The target is a bacterial DUF6129 domain-containing protein.

Target sequence: MTDMAISLEQVENLTGMLVALPSGENPVPAVRAGFPELSVSRCSADDMRDEAPFRCVGDYDVFLVDTSSHCWRIIDEPAVATGVILAARS

Starting minibinder: PFKELKRLLEEDEEAYEDAMAKFFEENKDKLMNMSDEERKAFFAEKFRSAGVTDEEIRRLLKRMRFPADVKVMHHKIEIMTRKALNIAIRRQ

Folding the sequences together gives this model.
């Protein structure tokens, strides 16, 4: 079910990458390299101010996304997540 | 076309989502080449045609920002549109 879905352990690995990055460095290349099956998008935290993040780590609010349909759904379950949005706080 | 989207949102949410995806696909290149003020004007006219008042449109668009990432932009536009159409539906 899950070639594109992620585990909670993988979410922890992803968030660890975000914490480890130098301030100001774009995380998207590193996250895409580490999770090649995952849809990775970046925006400002203000773009997502009406949505509840899954995690807030380092300079980012992290949103899990189900990209399986035409209209994306923000979700709170890693097992159905096929994408992430990295919303930069700054 | 937003009057039809309003009818679909009332009657068949799956059909509404399919129509919104088609709308975005047909207009994404144009939207990506607009300024934010042009985007706001474009959606203001569409919302007005579906029965959203100028005051409601102003409130919806006041702090709206259009993300540069095309997939995040699609998501934000769908959420904004759903909110606008629901306002008009509740007024009926």
């Amino acid at each position: 079910m899950t070639d594109m879905a992620i585990s909670l352990e993988q979410v922890e690995n992803l968030t660890g990458m975000l914490v480890a990055l130098p301030s100001g460095e774009n995380p998207v290349p590193a996250v895409r390299a580490g999770f090649p099956e995952l849809s990775v998008s970046r925006c400002s935290a203000d773009d997502m101010r009406d949505e509840a993040p899954f995690r807030c780590v380092g300079d980012y609010d992290v949103f899990l996304v189900d990209t399986s349909s035409h209209c994306w759904r923000i979700i709170d379950e890693p097992a159905v997540a096929t994408g992430v949005i990295l919303a930069a706080r700054s | 076309p937003f009057k039809e989207l309003k009818r679909l949102l009332e009657e068949d949410e799956e059909a509404y989502e399919d129509a919104m995806a088609k709308f975005f696909e047909e207009n994404k290149d144009k939207l990506m080449n607009m300024s934010d003020e042009e985007r706001k004007a474009f959606f203001a006219e569409k919302f007005r045609s579906a029965g959203v008042t100028d005051e409601e449109i102003r409130r919806l668009l006041k702090r709206m920002r259009f993300p540069a990432d095309v997939k995040v932009m699609h998501h934000k536009i769908e959420i904004m549109t759903r909110k606008a159409l629901n306002i008009a539906i509740r007024r009926q």

All structures and binding effects described here came from computation, not from measurement.

The first candidate carried D18->E, which was predicted to be a neutral change for binding. In the binder's second helix, D18 had only grazed target H70. The longer glutamate rested against that ring, while binder K76 stopped packing against target D47. The starting design remained the reference, the best design so far.

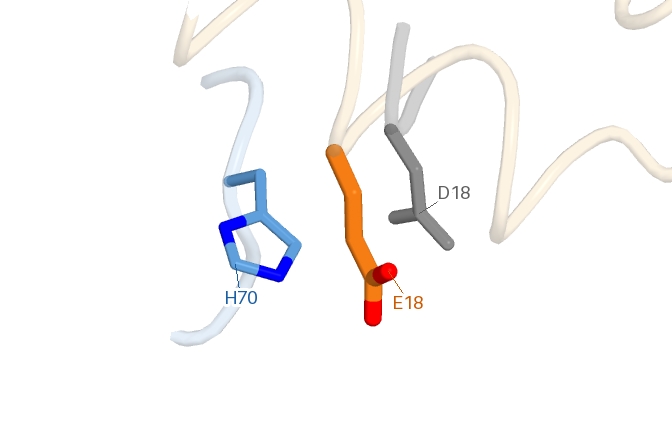
D18->E beside target H70, with the old side chain in gray, the new one in orange and the target in blue. Throughout, dashed lines are the polar contacts of just the one model drawn; the text counts only contacts that most of the models share.

With H75->F + E78->F, predicted engagement with the target faded. In the binder's fifth helix, H75 had hydrogen-bonded to target E51 and leaned on target I74, while E78 lay against target C71. Phenylalanine cannot form that hydrogen bond, but the candidate had no reliable modelled pose, and neither replacement could be blamed alone.

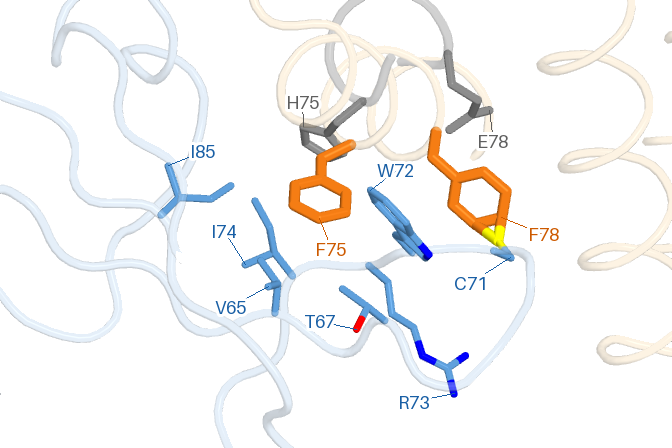
H75->F + E78->F among target residues including C71, W72 and I74.

Against the target, D18->E + R65->K was predicted to perform better than the reference, and it took over that role. Binder E18 again met target H70, and the lysine at loop position 65 kept arginine's salt bridge to target D46. Since D18->E alone had been neutral, the gain probably involved the lysine, though the contacts did not show why.

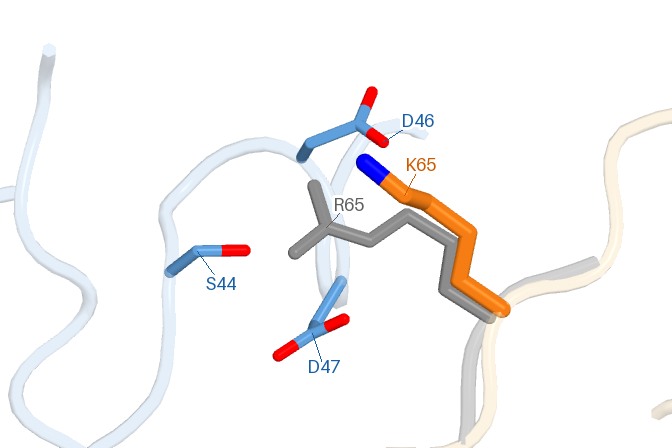
R65->K with target S44, D46 and D47.

Introduced into this reference, K65->Y was a large setback for predicted binding, leaving no dependable pose. Tyrosine cannot keep the salt bridge to target D46, and its bulky ring may also have fitted poorly between the binder loop and this acidic stretch.

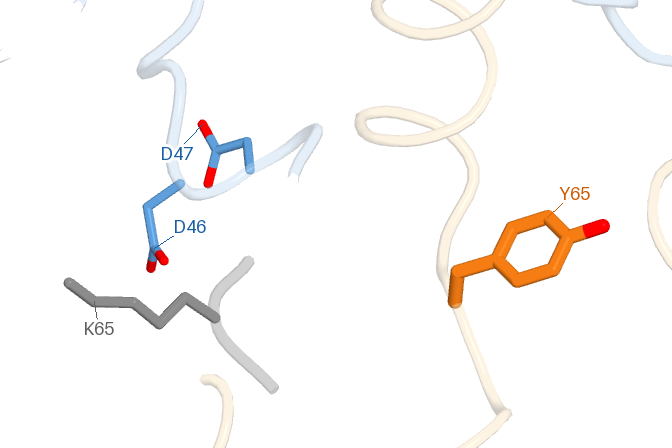
K65->Y laid onto the earlier design's pose, near target D46 and D47.

The modelled engagement of E18->A + K65->T intensified, and both replacements were carried forward. Binder A18 only brushed target H70, while T65 exchanged the salt bridge to target D46 for a hydrogen bond to target D47. Binder H75 also gained a hydrogen bond to the backbone of target W72. The credit could not be divided, but position 65 evidently did not require a positive charge.

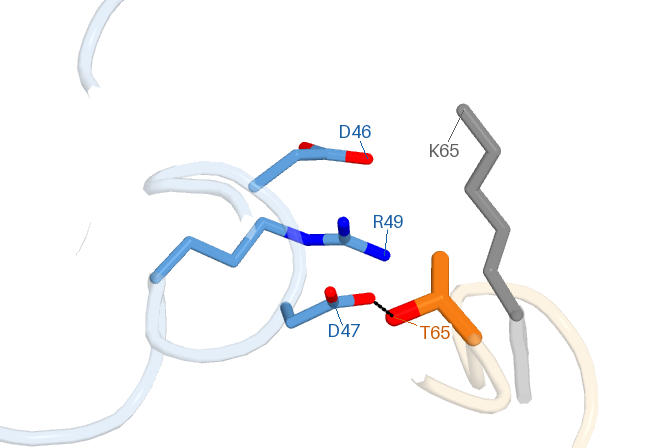
K65->T with target D46, D47 and R49.

The E17->D + D69->N candidate performed far worse than the reference in the prediction and could not be placed with confidence. One replacement shortened a second-helix side chain that had rested on target C71. The other removed a charge from a loop residue lightly touching target S41 and R42. Either could have been responsible.

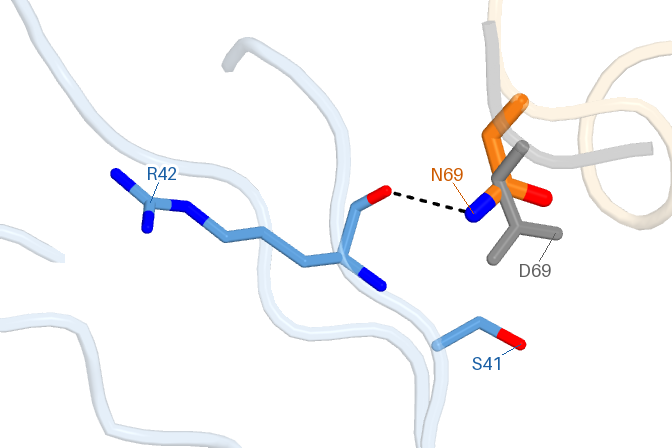
D69->N beside target S41 and R42.

Introduced into the binder's fifth helix, I79->Q was a large improvement for predicted binding and gave the new reference. Isoleucine had made no steady target contact, glutamine only just reached target E51, and binder H75 lost its bond to the target W72 backbone. These contacts hardly explained the gain, although a polar amide may suit the neighborhood of a carboxylate better than a hydrocarbon does.

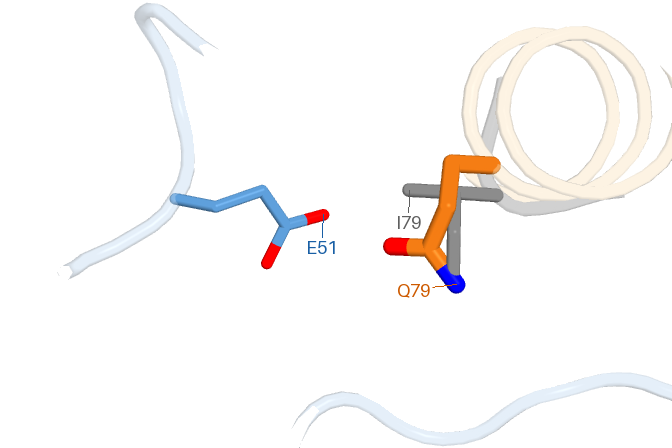
I79->Q beside target E51.

With F66->D + V72->L, computed engagement faded sharply, and no trustworthy pose emerged. Binder F66, in the loop, had skimmed target D47, which an aspartate might repel. Binder V72, in the fifth helix, had sat against the target's strand residues C43 and I85, where leucine might be too large. The two effects were not separated.

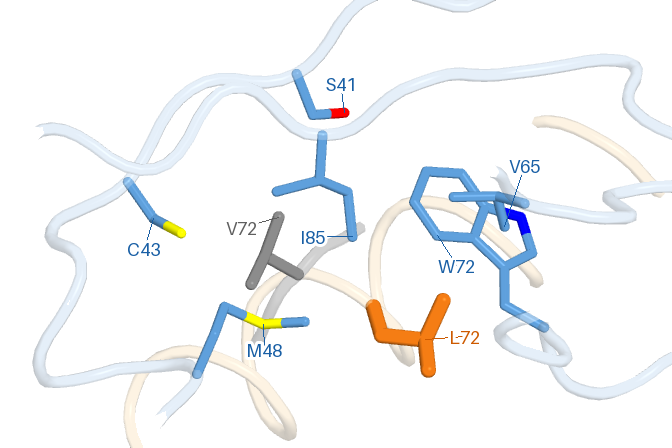
V72->L laid onto the earlier design's pose, among target residues including C43, M48 and I85.

Against the target, the loop replacements R63->N + T65->S were predicted to perform far worse than the reference. Yet binder N63 kept the backbone hydrogen bond to target R49, S65 still bonded to target D47, and binder E17 gained a salt bridge to target R73. The loss of arginine's packing against target R49, or of threonine's methyl group, may have mattered.

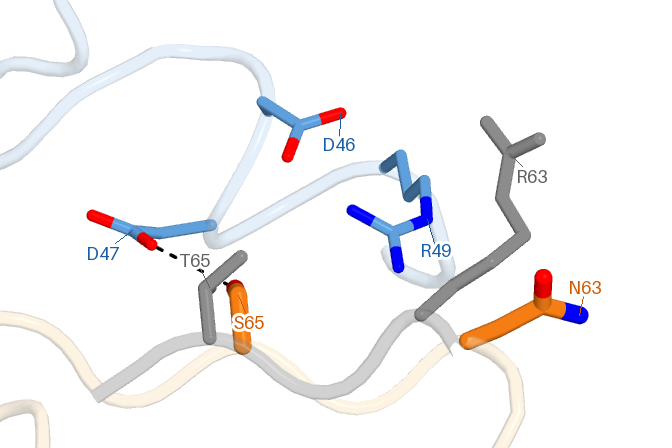
R63->N + T65->S with target D46, D47 and R49.

Placed in the second helix, E17->Y + A21->Y was a major setback for modelled binding. The tyrosines lay against target C71 and H70, respectively, as their predecessors had. Binder A18 lost the packing it had by then acquired against target H70, while Q79 gained a hydrogen bond to target E51. Two large rings may have crowded this target loop.

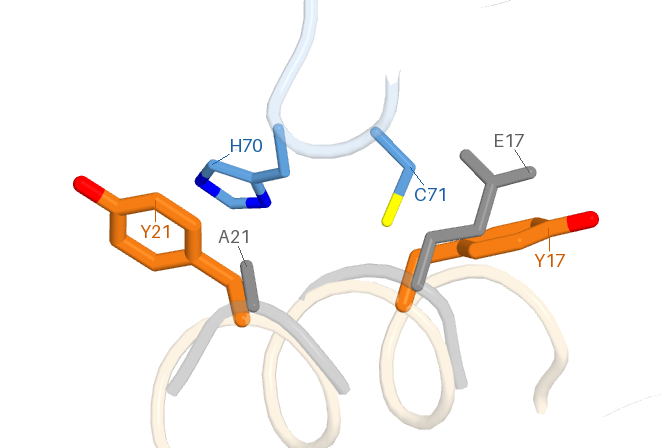
E17->Y + A21->Y with target H70 and C71.

The predicted engagement of E17->K + R63->H faded. Binder K17 still rested on target C71, with its charge reversed. Binder H63 stayed against target R49 but lacked the backbone hydrogen bond. The charge reversal was a plausible cause, though neither replacement was tested alone.

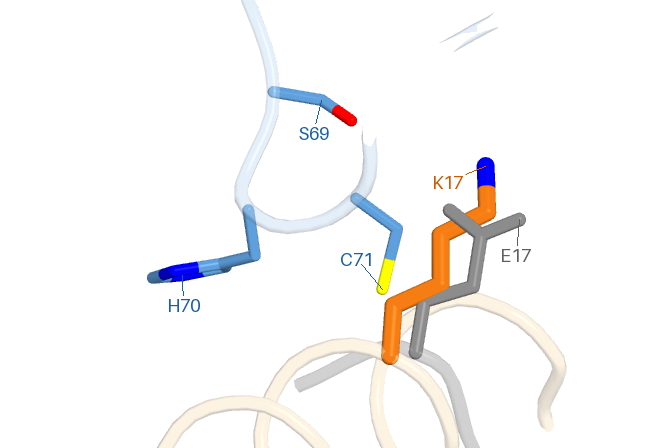
E17->K with target S69, H70 and C71.

The A18->S candidate was computed to perform on par with the reference and was not retained. Serine lay against target H70 just as alanine had, suggesting that this spot on the second helix had room for a hydroxyl but little use for it.

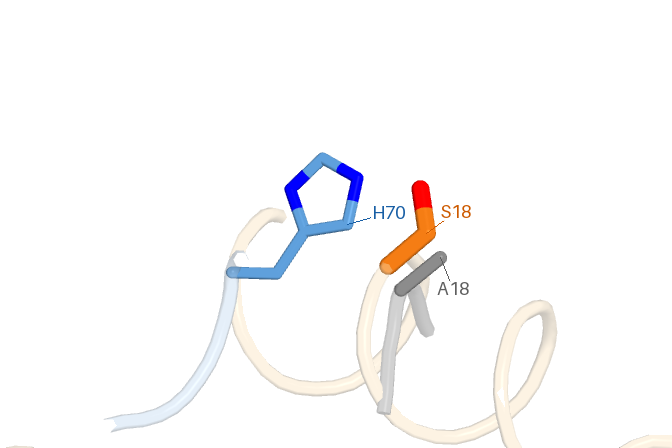
A18->S beside target H70.

Introduced into the binder loop, R63->W was a neutral change for predicted binding, so arginine stayed. Tryptophan kept the packing against target R49, giving up the backbone hydrogen bond but also removing a close pairing of positive charges. The loss and the relief may have cancelled out.

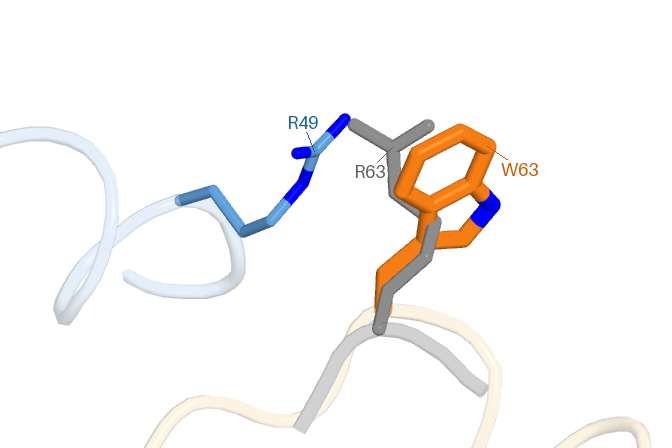
R63->W beside target R49.

With H74->M, modelled engagement fell steeply, and the binder had no convincing placement. Binder H74, in the fifth helix, had made only glancing contact with target H70 and C71, too little to explain the result. Its ring may have supported the local structure in a way that flexible methionine could not.

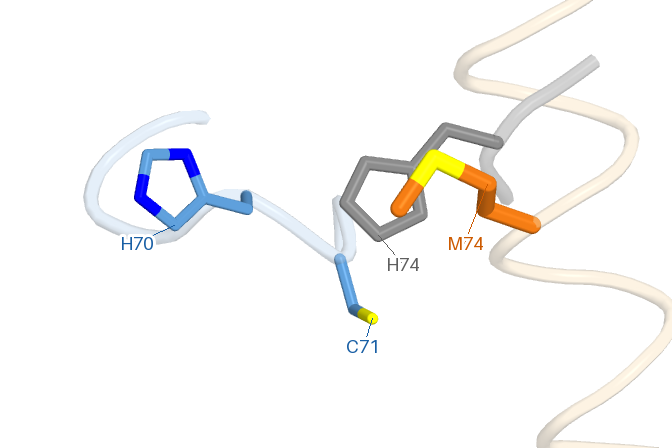
H74->M with target H70 and C71.

Against the target, K76->G was predicted to perform far worse than the reference, with no reliable pose. Binder K76 had lain against target D47 and hydrogen-bonded to its backbone, despite the nearby positive charge of target R49. Glycine removed that side chain and probably also loosened the fifth helix.

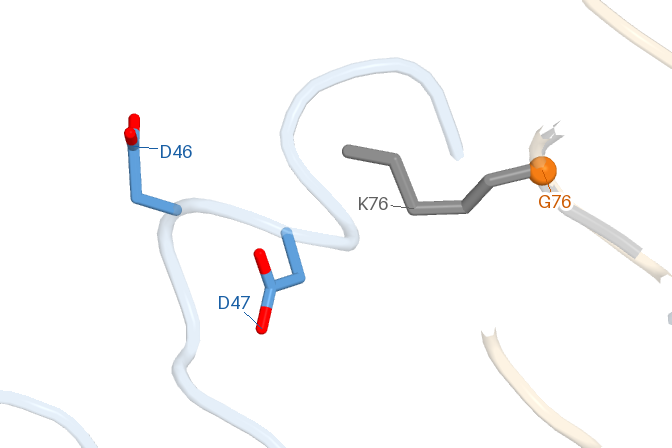
K76->G laid onto the earlier design's pose, near target D46 and D47.

Introduced together, A18->Y + T65->N were a severe setback for computed binding and left the pose uncertain. Tyrosine added bulk where binder A18 had met target H70. Asparagine, though polar, may have lacked the geometry for threonine's hydrogen bond to target D47. Either replacement could have caused the decline.

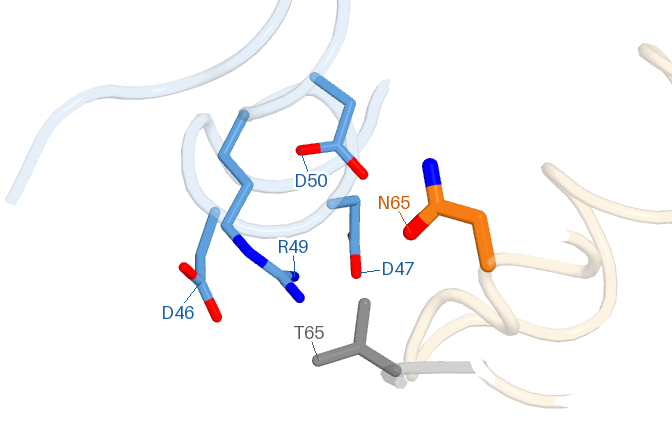
T65->N laid onto the earlier design's pose, near target D46, D47, R49 and D50.

The predicted engagement of V72->I faded greatly. Isoleucine kept valine's contacts with target C43 and I85 and also reached target S41, while binder H75 regained its bond to the target W72 backbone. The added contacts did not account for the decline, but the extra carbon may have overfilled a closely fitted site.

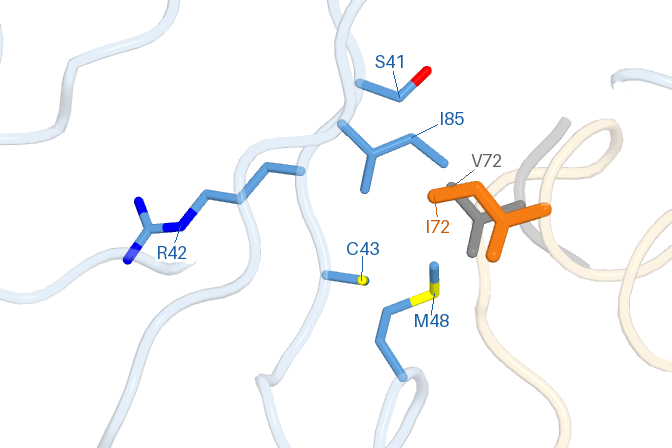
V72->I among target S41, R42, C43, M48 and I85.

The best design overall was the seventh candidate, which differed from the start by D18->A + R65->T + I79->Q. It was predicted to bind far better than the starting design, and its interface was modelled with confidence.

Final sequence: PFKELKRLLEEDEEAYEAAMAKFFEENKDKLMNMSDEERKAFFAEKFRSAGVTDEEIRRLLKRMTFPADVKVMHHKIEQMTRKALNIAIRRQ

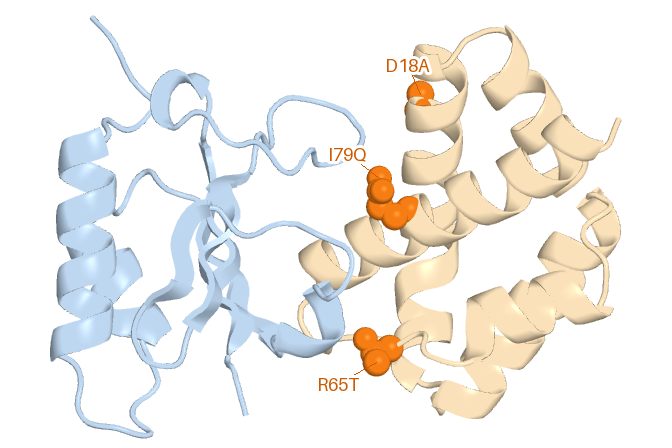
The whole final complex, with the target in pale blue, the binder in pale orange and the side chains that differ from the start as orange spheres.

Against this target, the predictions favored an interface centered on the binder's fifth helix. There, a compact V72 fitted against target C43 and I85, H75 hydrogen-bonded to target E51, and K76 bonded to the backbone of target D47. The long side chains of binder K71 and E78 rested on target W72 and C71. At the margin, glutamine was strongly preferred to isoleucine at binder position 79, and histidine to methionine at 74.

In the preceding binder loop, the favored arrangement had a small hydrogen-bonding threonine at 65 and a proline at 67 against target D47, with D69 against target S41. Position 63 accepted arginine or tryptophan, both large and flat-ended, alongside target R49. In the second helix, E17 met target C71, and small residues at 18 and 21 met target H70.

The predictions argued against enlarging binder V72, stripping the side chain from K76 or placing tyrosine at 65. Less directly, because the replacements came in pairs, they also disfavored altering binder E17, putting tyrosines against the target's H70 and C71 loop, and exchanging binder H75 and E78 for phenylalanines.